# Designing a minibinder for a cupin type-1 domain protein

The target is a cupin type-1 domain-containing protein from Gammaproteobacteria.

Target sequence: MKKALIFLSLAGSFFFSFYSLNAAEMVDDFVVIQLDDIEWDENLNEVQRRVIYGDPDTEGLYIMRVRFWPGGSSLPHYHTQDRFVTVIEGTWHAGTDASHDMENTTAIPPGGFMIHPAGAVHYDGSRGGPVVVEIRGMGPVVTEYVDIVP

Starting binder: MEKEDFKKFLKGARLYRLKGGKKSEEGRKAMREAAQIIYEKLKDDKEKVEKFGEEYYDLIIEAIEKAKSPEEADEALEKLAEEILKEL

Modelled complex:
Amino acid sequence: MKKALIFLSLAGSFFFSFYSLNAAEMVDDFVVIQLDDIEWDENLNEVQRRVIYGDPDTEGLYIMRVRFWPGGSSLPHYHTQDRFVTVIEGTWHAGTDASHDMENTTAIPPGGFMIHPAGAVHYDGSRGGPVVVEIRGMGPVVTEYVDIVP
Amino acid sequence: MEKEDFKKFLKGARLYRLKGGKKSEEGRKAMREAAQIIYEKLKDDKEKVEKFGEEYYDLIIEAIEKAKSPEEADEALEKLAEEILKEL
Repeated sequence: MKKALIFLSLAGSFFFSFYSLNAAEMVDDFVVIQLDDIEWDENLNEVQRRVIYGDPDTEGLYIMRVRFWPGGSSLPHYHTQDRFVTVIEGTWHAGTDASHDMENTTAIPPGGFMIHPAGAVHYDGSRGGPVVVEIRGMGPVVTEYVDIVP
Repeated sequence: MEKEDFKKFLKGARLYRLKGGKKSEEGRKAMREAAQIIYEKLKDDKEKVEKFGEEYYDLIIEAIEKAKSPEEADEALEKLAEEILKEL
């Protein structure tokens, strides 16, 4: 009974940590992450994120998922390293200047791909339903916001 | 979807444009909330959600831009809402 109680306490603690930290399913030694199982950050009815591999603040490859809620968009910004964007769900609206003008964007449906070059100012988001993109790049990467220029 | 929900979206879209939505938290919030209301009504039909974001969004903005007064904008948006609701 003491061993079972200690085990249940540790198992419960690891289970909560495992469940809260990990949307992944292990198939043998392989990692599977389903889109519907991603635990988005709680921020934002506008722009939500989840790193699924690596760490964008450190040297090396990172992979991140970003979800734009309906009508949500990023403010004009740039990154200090190239970022490679693949559209997973919804039609992604990408702007390539500092205007934040969602009427003047490139509409990119699922399967589309865009490179955000280092230093290039852009903004992006949704005009309709949720939009999910996957972002890949090499860290460390810093995001810098700029003033809107209409 | 109901006409009153669509009116809330159109009001949000107008505020986004009129309040300097590119720099205004008030305008961004209004647009975000309006879009979420429409999405909640359409979310079971991905085709309608897509059509709203990719076709009707531009029609709404064009109607606002062509209007010569706030009253003319409201009239244009009401007519457009009726047309869009027939298709949705």

Every structure and binding outcome here is a computed prediction, with no measured affinity behind it.

## Helix 2 and the target's loops

What happens if the binder's arginine 28, in helix 2, is mutated to methionine?

Result: The variant is predicted to bind more weakly than the starting design. Arg28 rests against the target's His100. Methionine keeps a long side chain without the charge, but the variant has no reliable pose to explain the loss.

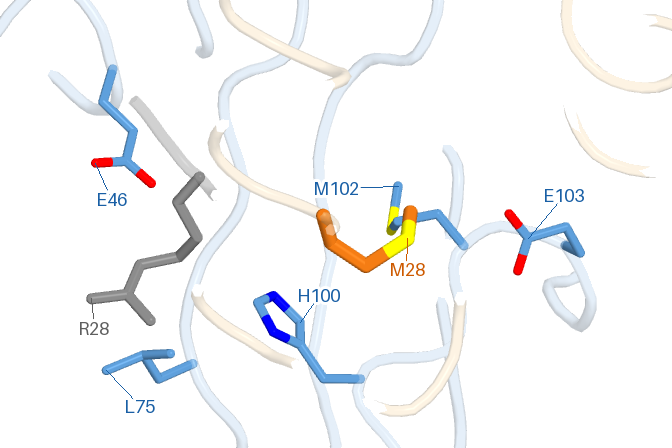
Arginine 28 to methionine, overlaid on the earlier pose near the target's Leu75 and His100, with the old side chain gray, the new one orange and target residues blue. Throughout, dashed lines are the polar contacts of just the one model drawn; the text follows the consensus of the predictions, so the two can differ.

What about three mutations in helix 2: lysine 22 to glutamate, lysine 23 to isoleucine and tyrosine 39 to leucine?

Result: Together they are expected to reduce affinity. Lys22 lies against the target's Asp101, Tyr39 covers its Pro70 and Pro130, and Lys23 has no steady partner. The new pose is uncertain, but an acid beside Asp101, or the loss of a ring that suits proline surfaces, could be responsible.

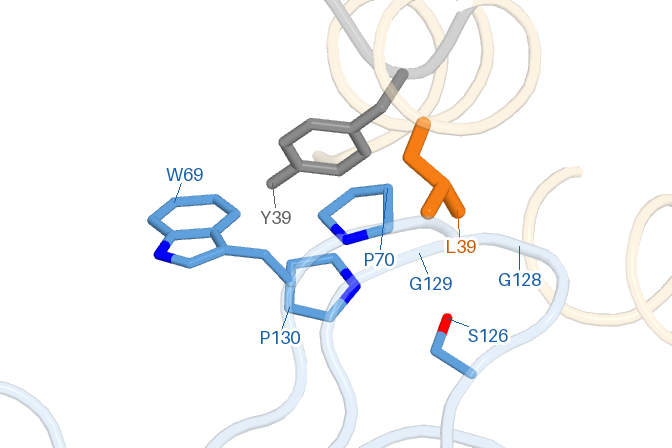
Tyrosine 39 to leucine, overlaid on the earlier pose near the target's Pro70 and Pro130.

Suppose arginine 32 goes to glutamate in helix 2, and isoleucine 61 to valine in helix 3?

Result: This variant scores below the starting design. Arg32 forms a salt bridge with the target's Glu46, which glutamate would repel, while valine offers less surface than Ile61 to the target's Glu103. No dependable pose emerges, and either mutation may contribute.

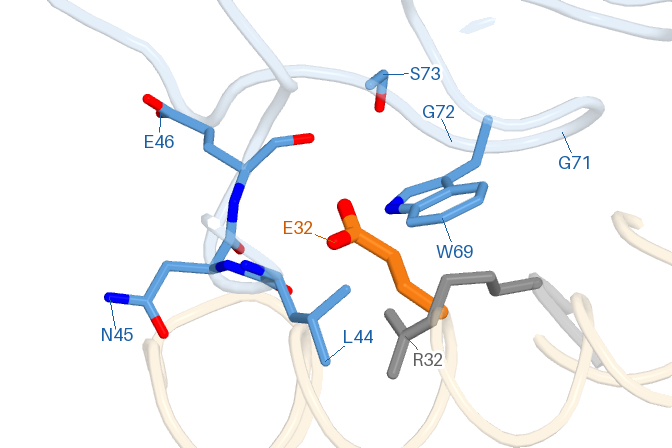
Arginine 32 to glutamate, near the target's Asn45 and Glu46.

And arginine 32 to methionine, on its own?

Result: The mutation is predicted to be deleterious. Methionine cannot form the salt bridge with the target's Glu46. Although the pose is unresolved, this suggests that length alone cannot replace arginine's charged, hydrogen-bonding tip.

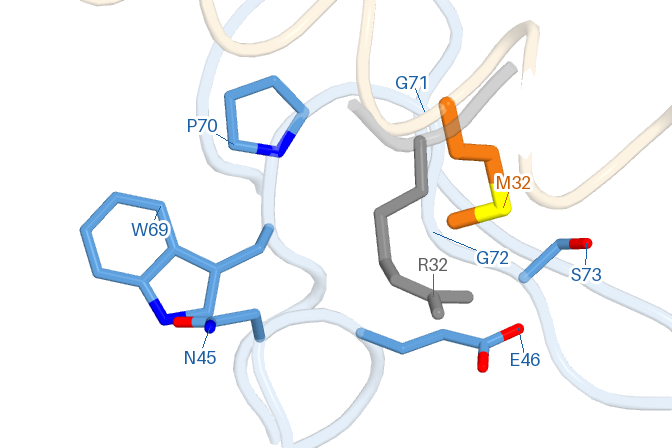
Arginine 32 to methionine, overlaid on the earlier pose near the target's Glu46, Gly71 and Gly72.

## Around the target's Asp101 and Glu103

How does the binder fare with lysine 22 to serine, tyrosine 57 to aspartate and isoleucine 61 to lysine?

Result: The combination is predicted to diminish binding. The original residues pack against the target's Asp101, Arg127 and Glu103, respectively. Serine and aspartate are much shorter than the residues they replace, so lost packing is plausible, though the variant cannot be placed with confidence.

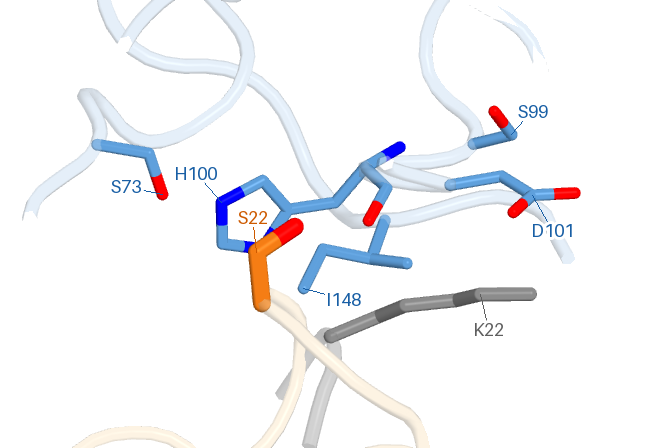
Lysine 22 to serine, overlaid on the earlier pose near the target's His100 and Asp101.

What follows from phenylalanine 9 to tyrosine in helix 1, lysine 19 to proline in the following loop, and glutamine 36 to glutamate in helix 2?

Result: The variant is predicted to bind more tightly and becomes the best design so far. Positions 9 and 19 have no steady target contact before or after, and Glu36 only grazes the target's Pro70, where Gln36 packed. The gains lie elsewhere: the binder's Arg17 forms a salt bridge with the target's Glu103, and its Tyr57 reaches the target's Met102. Proline may stiffen the loop near Arg17, but no single mutation can take the credit.

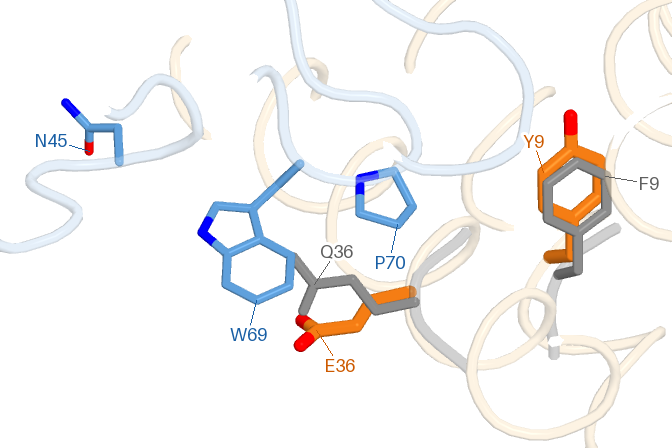
Glutamine 36 to glutamate and phenylalanine 9 to tyrosine, with the target's Trp69 and Pro70.

Building on that, what do tyrosine 57 to arginine and glutamate 65 to glutamine do in helix 3?

Result: They are expected to reduce affinity sharply. Glu65 sits near the target's like-charged Glu103, so neutralizing it looks harmless. Tyr57, however, packs against the target's Met102, Glu103 and Arg127, and arginine would trade its ring for a positive charge beside Arg127. That is the likelier cause, although there is no trustworthy pose to check.

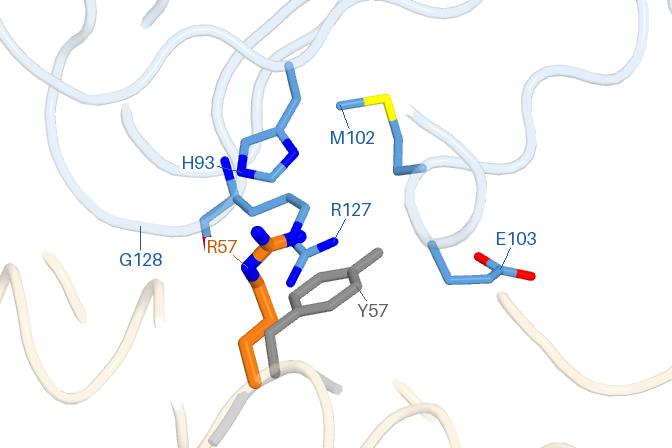
Tyrosine 57 to arginine, overlaid on the earlier pose near the target's Met102, Glu103 and Arg127.

What does arginine 28 to methionine do in the current background?

Result: Here it is predicted to be beneficial, and it is carried forward. Arg28 touches the target's Leu75 and His100, whereas Met28 keeps only His100. The binder's Tyr16 gives up a hydrogen bond to the target's His100 backbone, bonds instead to the Met102 backbone and Glu103, and packs on Glu103. The binder's Lys22 loses its packing and salt bridge with the target's Asp101. Since the same mutation scores below the starting design when made there, its value seems to depend on how the surrounding residues settle.

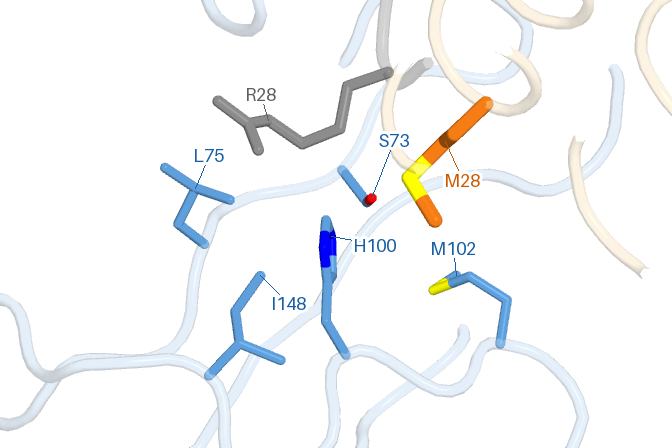
Arginine 28 to methionine, near the target's Leu75 and His100.

## From the target's Glu46 to its Arg127

With Met28 in place, how does arginine 32 to methionine fare?

Result: The variant scores far below the best design so far. Arg32 now packs against the target's Glu46, Gly71 and Gly72 as well as making its salt bridge. The methionine variant again has no reliable pose, supporting the inference that this site needs arginine's polar end.

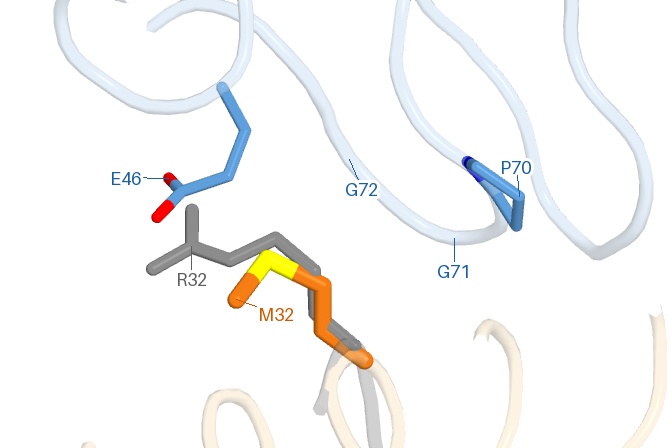
Arginine 32 to methionine, near the target's Glu46, Gly71 and Gly72.

What if helix 3 takes glutamate 50 to methionine and tyrosine 57 to histidine?

Result: Much weaker binding is predicted. Glu50 hydrogen-bonds to the target's Thr91, while Tyr57 bonds to its Glu103 and packs against Glu103 and Arg127. Methionine is a poor hydrogen-bond partner and histidine has less reach than tyrosine. The pose is uncertain, and the two effects cannot be separated.

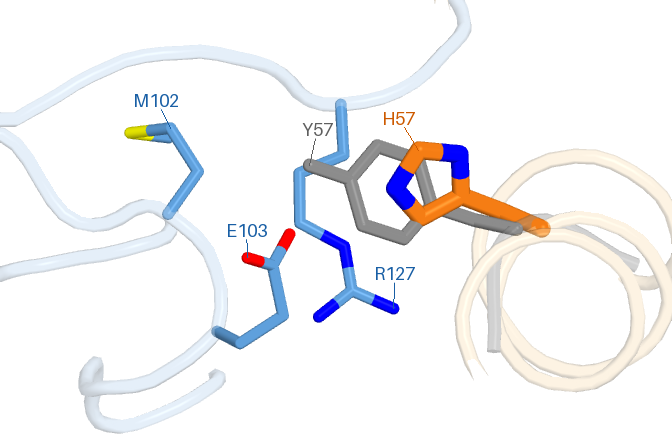
Tyrosine 57 to histidine, overlaid on the earlier pose near the target's Glu103 and Arg127.

How about arginine 17 to lysine in helix 1, with glutamate 25 to glutamine in helix 2?

Result: The pair is expected to enhance affinity, giving a new best design so far. Lys17 keeps the salt bridge to the target's Glu103 but loses the one to Asp101. Gln25, like Glu25, hydrogen-bonds to the target's His100 and packs on its Ile148. The binder's Lys23 loses a bond to the target's Ser99 backbone. These contacts do not explain the gain, though removing a negative charge near an acidic loop might help.

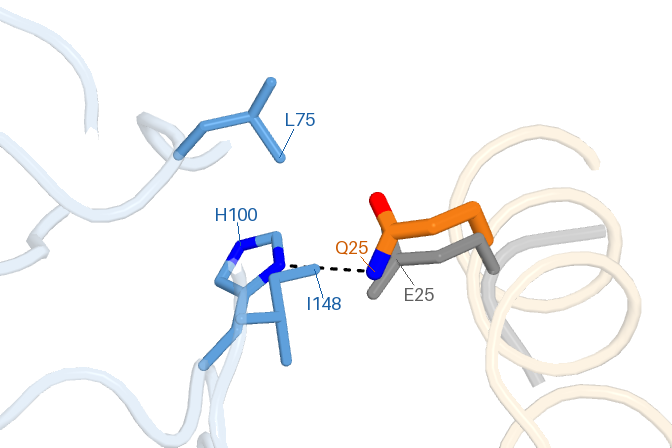
Glutamate 25 to glutamine, near the target's His100 and Ile148.

## Helices 2 and 3 around the target's Pro70

What comes of glutamate 36 to glutamine, glutamate 50 to serine and glycine 53 to tyrosine?

Result: The set is predicted to be strongly deleterious, and no clear pose is found. In the best design so far, Glu36 packs on the target's Pro70, Glu50 bonds to its Thr91, and the Gly53 backbone bonds to its Arg127. Serine may fall short of Thr91, and tyrosine may crowd a close approach that glycine permits.

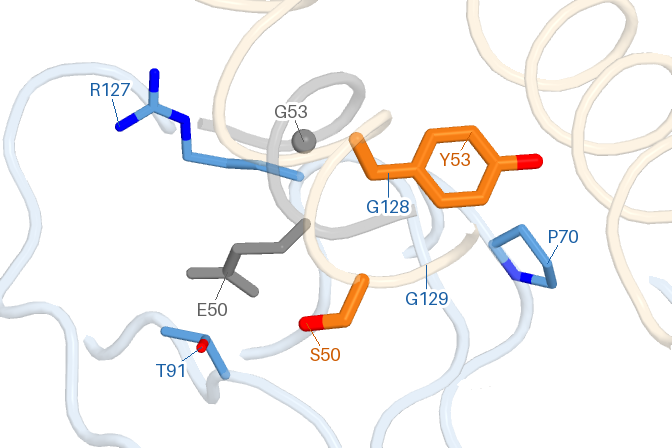
Glycine 53 to tyrosine and glutamate 50 to serine, near the target's Thr91, Arg127 and Gly128.

What is the effect of tyrosine 39 to isoleucine alone?

Result: It is predicted to diminish binding greatly. Tyr39 lies across the target's Pro70, Gly129 and Pro130. The new pose is unreliable, but a short, branched side chain probably cannot cover this surface as a flat ring does.

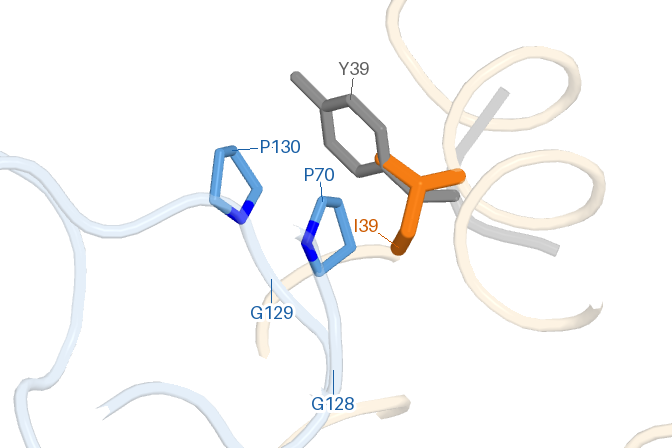
Tyrosine 39 to isoleucine, near the target's Pro70, Gly129 and Pro130.

And isoleucine 61 to lysine, in helix 3?

Result: A large drop in affinity is expected. Ile61 packs against the target's Glu103. Lysine might seem a natural partner for that acid, yet the variant has no convincing pose. The site may need isoleucine's nonpolar bulk more than another charge.

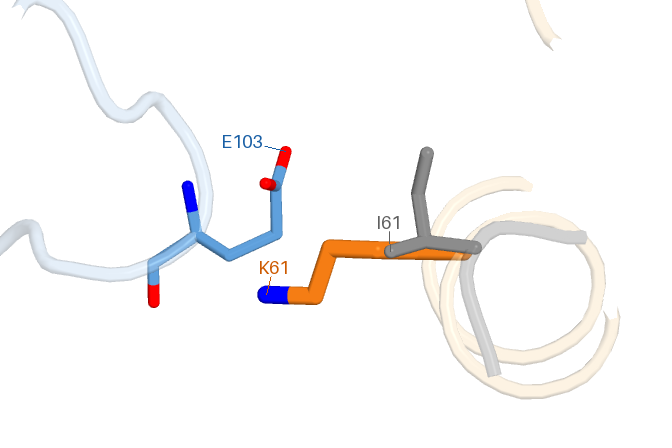
Isoleucine 61 to lysine, overlaid on the earlier pose near the target's Glu103.

What happens with alanine 35 to serine, glutamate 36 to glutamine and isoleucine 61 to valine?

Result: The variant scores far below the best design so far. Ser35 and Gln36 still pack on the target's Pro70, and Val61 on its Glu103. However, Glu103 loses its packing with the binder's Tyr16 and its hydrogen bond with the binder's Tyr57. Conservative mutations may thus disturb neighboring contacts, though none is isolated here.

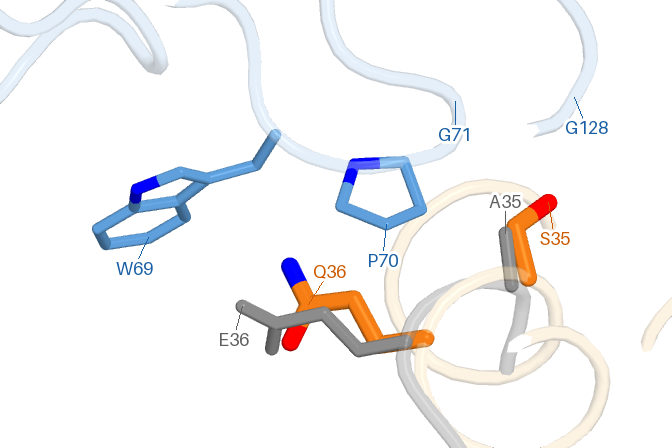
Alanine 35 to serine and glutamate 36 to glutamine, near the target's Trp69 and Pro70.

## Along helix 2 and into helix 3

How does glutamine 25 to valine affect binding?

Result: The variant is predicted to bind more weakly. Gln25 hydrogen-bonds to the target's His100 and packs on its Ile148, while Val25 makes no steady contact. Valine appears to lack the reach and polar tip that glutamate and glutamine share.

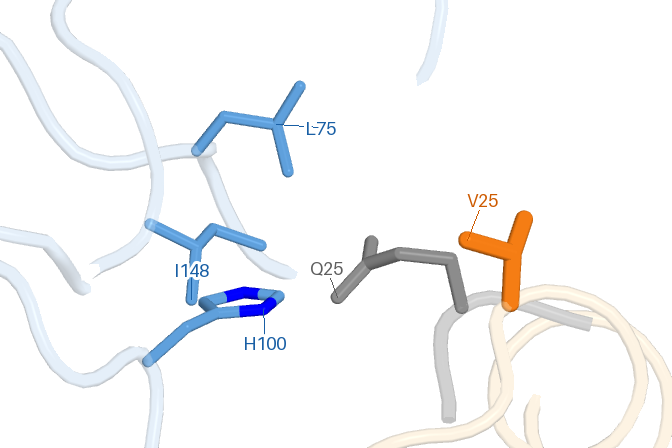
Glutamine 25 to valine, near the target's His100 and Ile148.

What about alanine 35 to leucine, glutamate 36 to glutamine and tyrosine 39 to histidine?

Result: These mutations are expected to reduce affinity substantially. All three original residues touch the target's Pro70, and Tyr39 also covers its Gly129 and Pro130. Leucine may be too bulky and histidine too small, but the uncertain pose leaves the cause open.

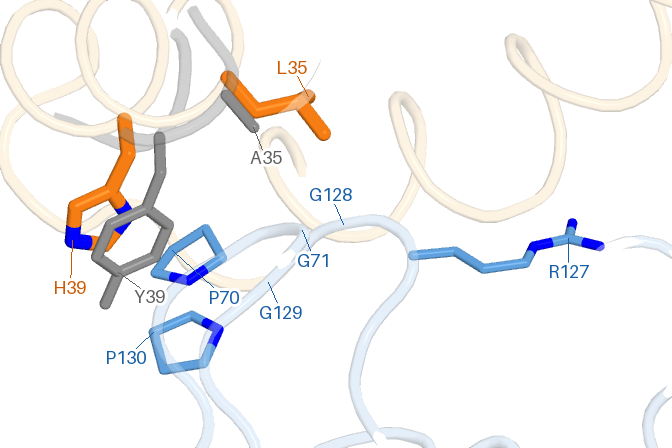
Tyrosine 39 to histidine and alanine 35 to leucine, near the target's Pro70, Gly129 and Pro130.

Suppose alanine 34 goes to leucine, and glutamate 54 to glutamine?

Result: The pair is predicted to be strongly deleterious, and the binder adopts a different pose. Position 34 has no steady target contact either way. Glu54 packs on the target's Thr91 and His93, hydrogen-bonds to His93, and holds its Arg127 through a backbone hydrogen bond and a salt bridge. Gln54 only packs on and hydrogen-bonds to Arg127. The lost charge may release this anchor, though leucine could also disturb the binder's own packing.

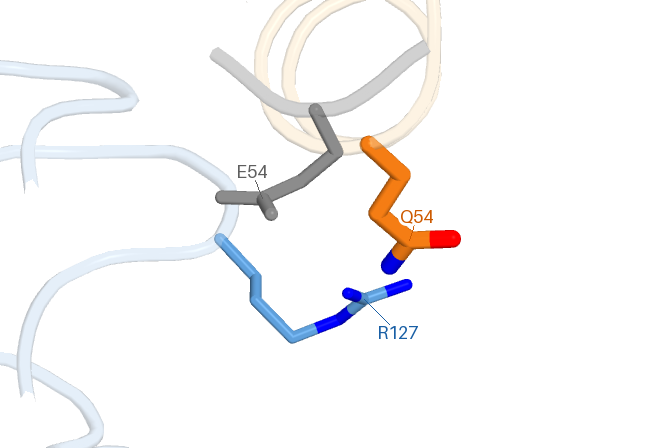
Glutamate 54 to glutamine beside the target's Arg127, with the old binder overlaid on the new pose.

## The whole interface

The best design overall carries phenylalanine 9 to tyrosine, arginine 17 to lysine, lysine 19 to proline, glutamate 25 to glutamine, arginine 28 to methionine and glutamine 36 to glutamate. It is predicted to bind far more tightly than the starting design, with a confidently modelled interface.

Final binder: MEKEDFKKYLKGARLYKLPGGKKSQEGMKAMREAAEIIYEKLKDDKEKVEKFGEEYYDLIIEAIEKAKSPEEADEALEKLAEEILKEL

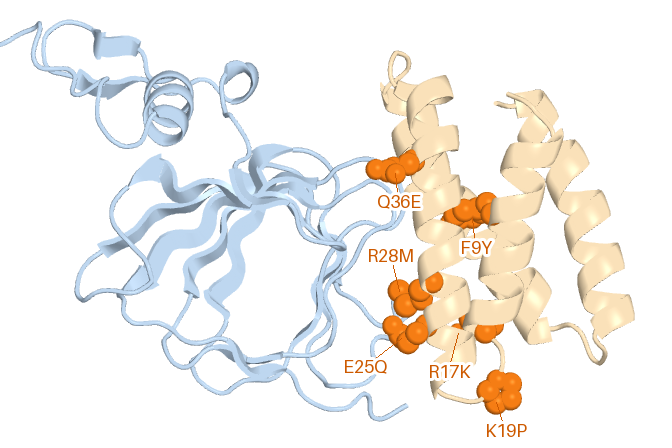
The final complex, with the target pale blue, the binder pale orange and side chains that differ from the start as orange spheres.

Against the target's Pro70, Gly129 and Pro130, the predictions favor a broad aromatic ring at binder position 39, with small Ala35 and Glu36 alongside on Pro70. They favor arginine at binder position 32, which in the final model packs on the target's Gly71 and Gly72 and bonds to its Asn45 backbone. The target's His100 suits a long polar residue at binder position 25 and, in this background, methionine at 28.

Around the target's Glu103, the favored binder has hydrogen-bonding Tyr16 and Tyr57, positive Lys17 and nonpolar Ile61. The target's Arg127 is met by the binder's acidic Glu54 and Asp58, the Tyr57 ring and the Gly53 backbone, while Glu50 and Glu54 hold the target's Thr91 and His93. Much of the evidence for these positions comes from combined mutations or from contacts alone.

The clearest things to avoid, according to the predictions, are methionine at binder position 32, isoleucine at 39, lysine at 61 and valine at 25. Replacing Tyr57, crowding Gly53 and neutralizing Glu54 also look unfavorable, though each is tested only alongside other mutations.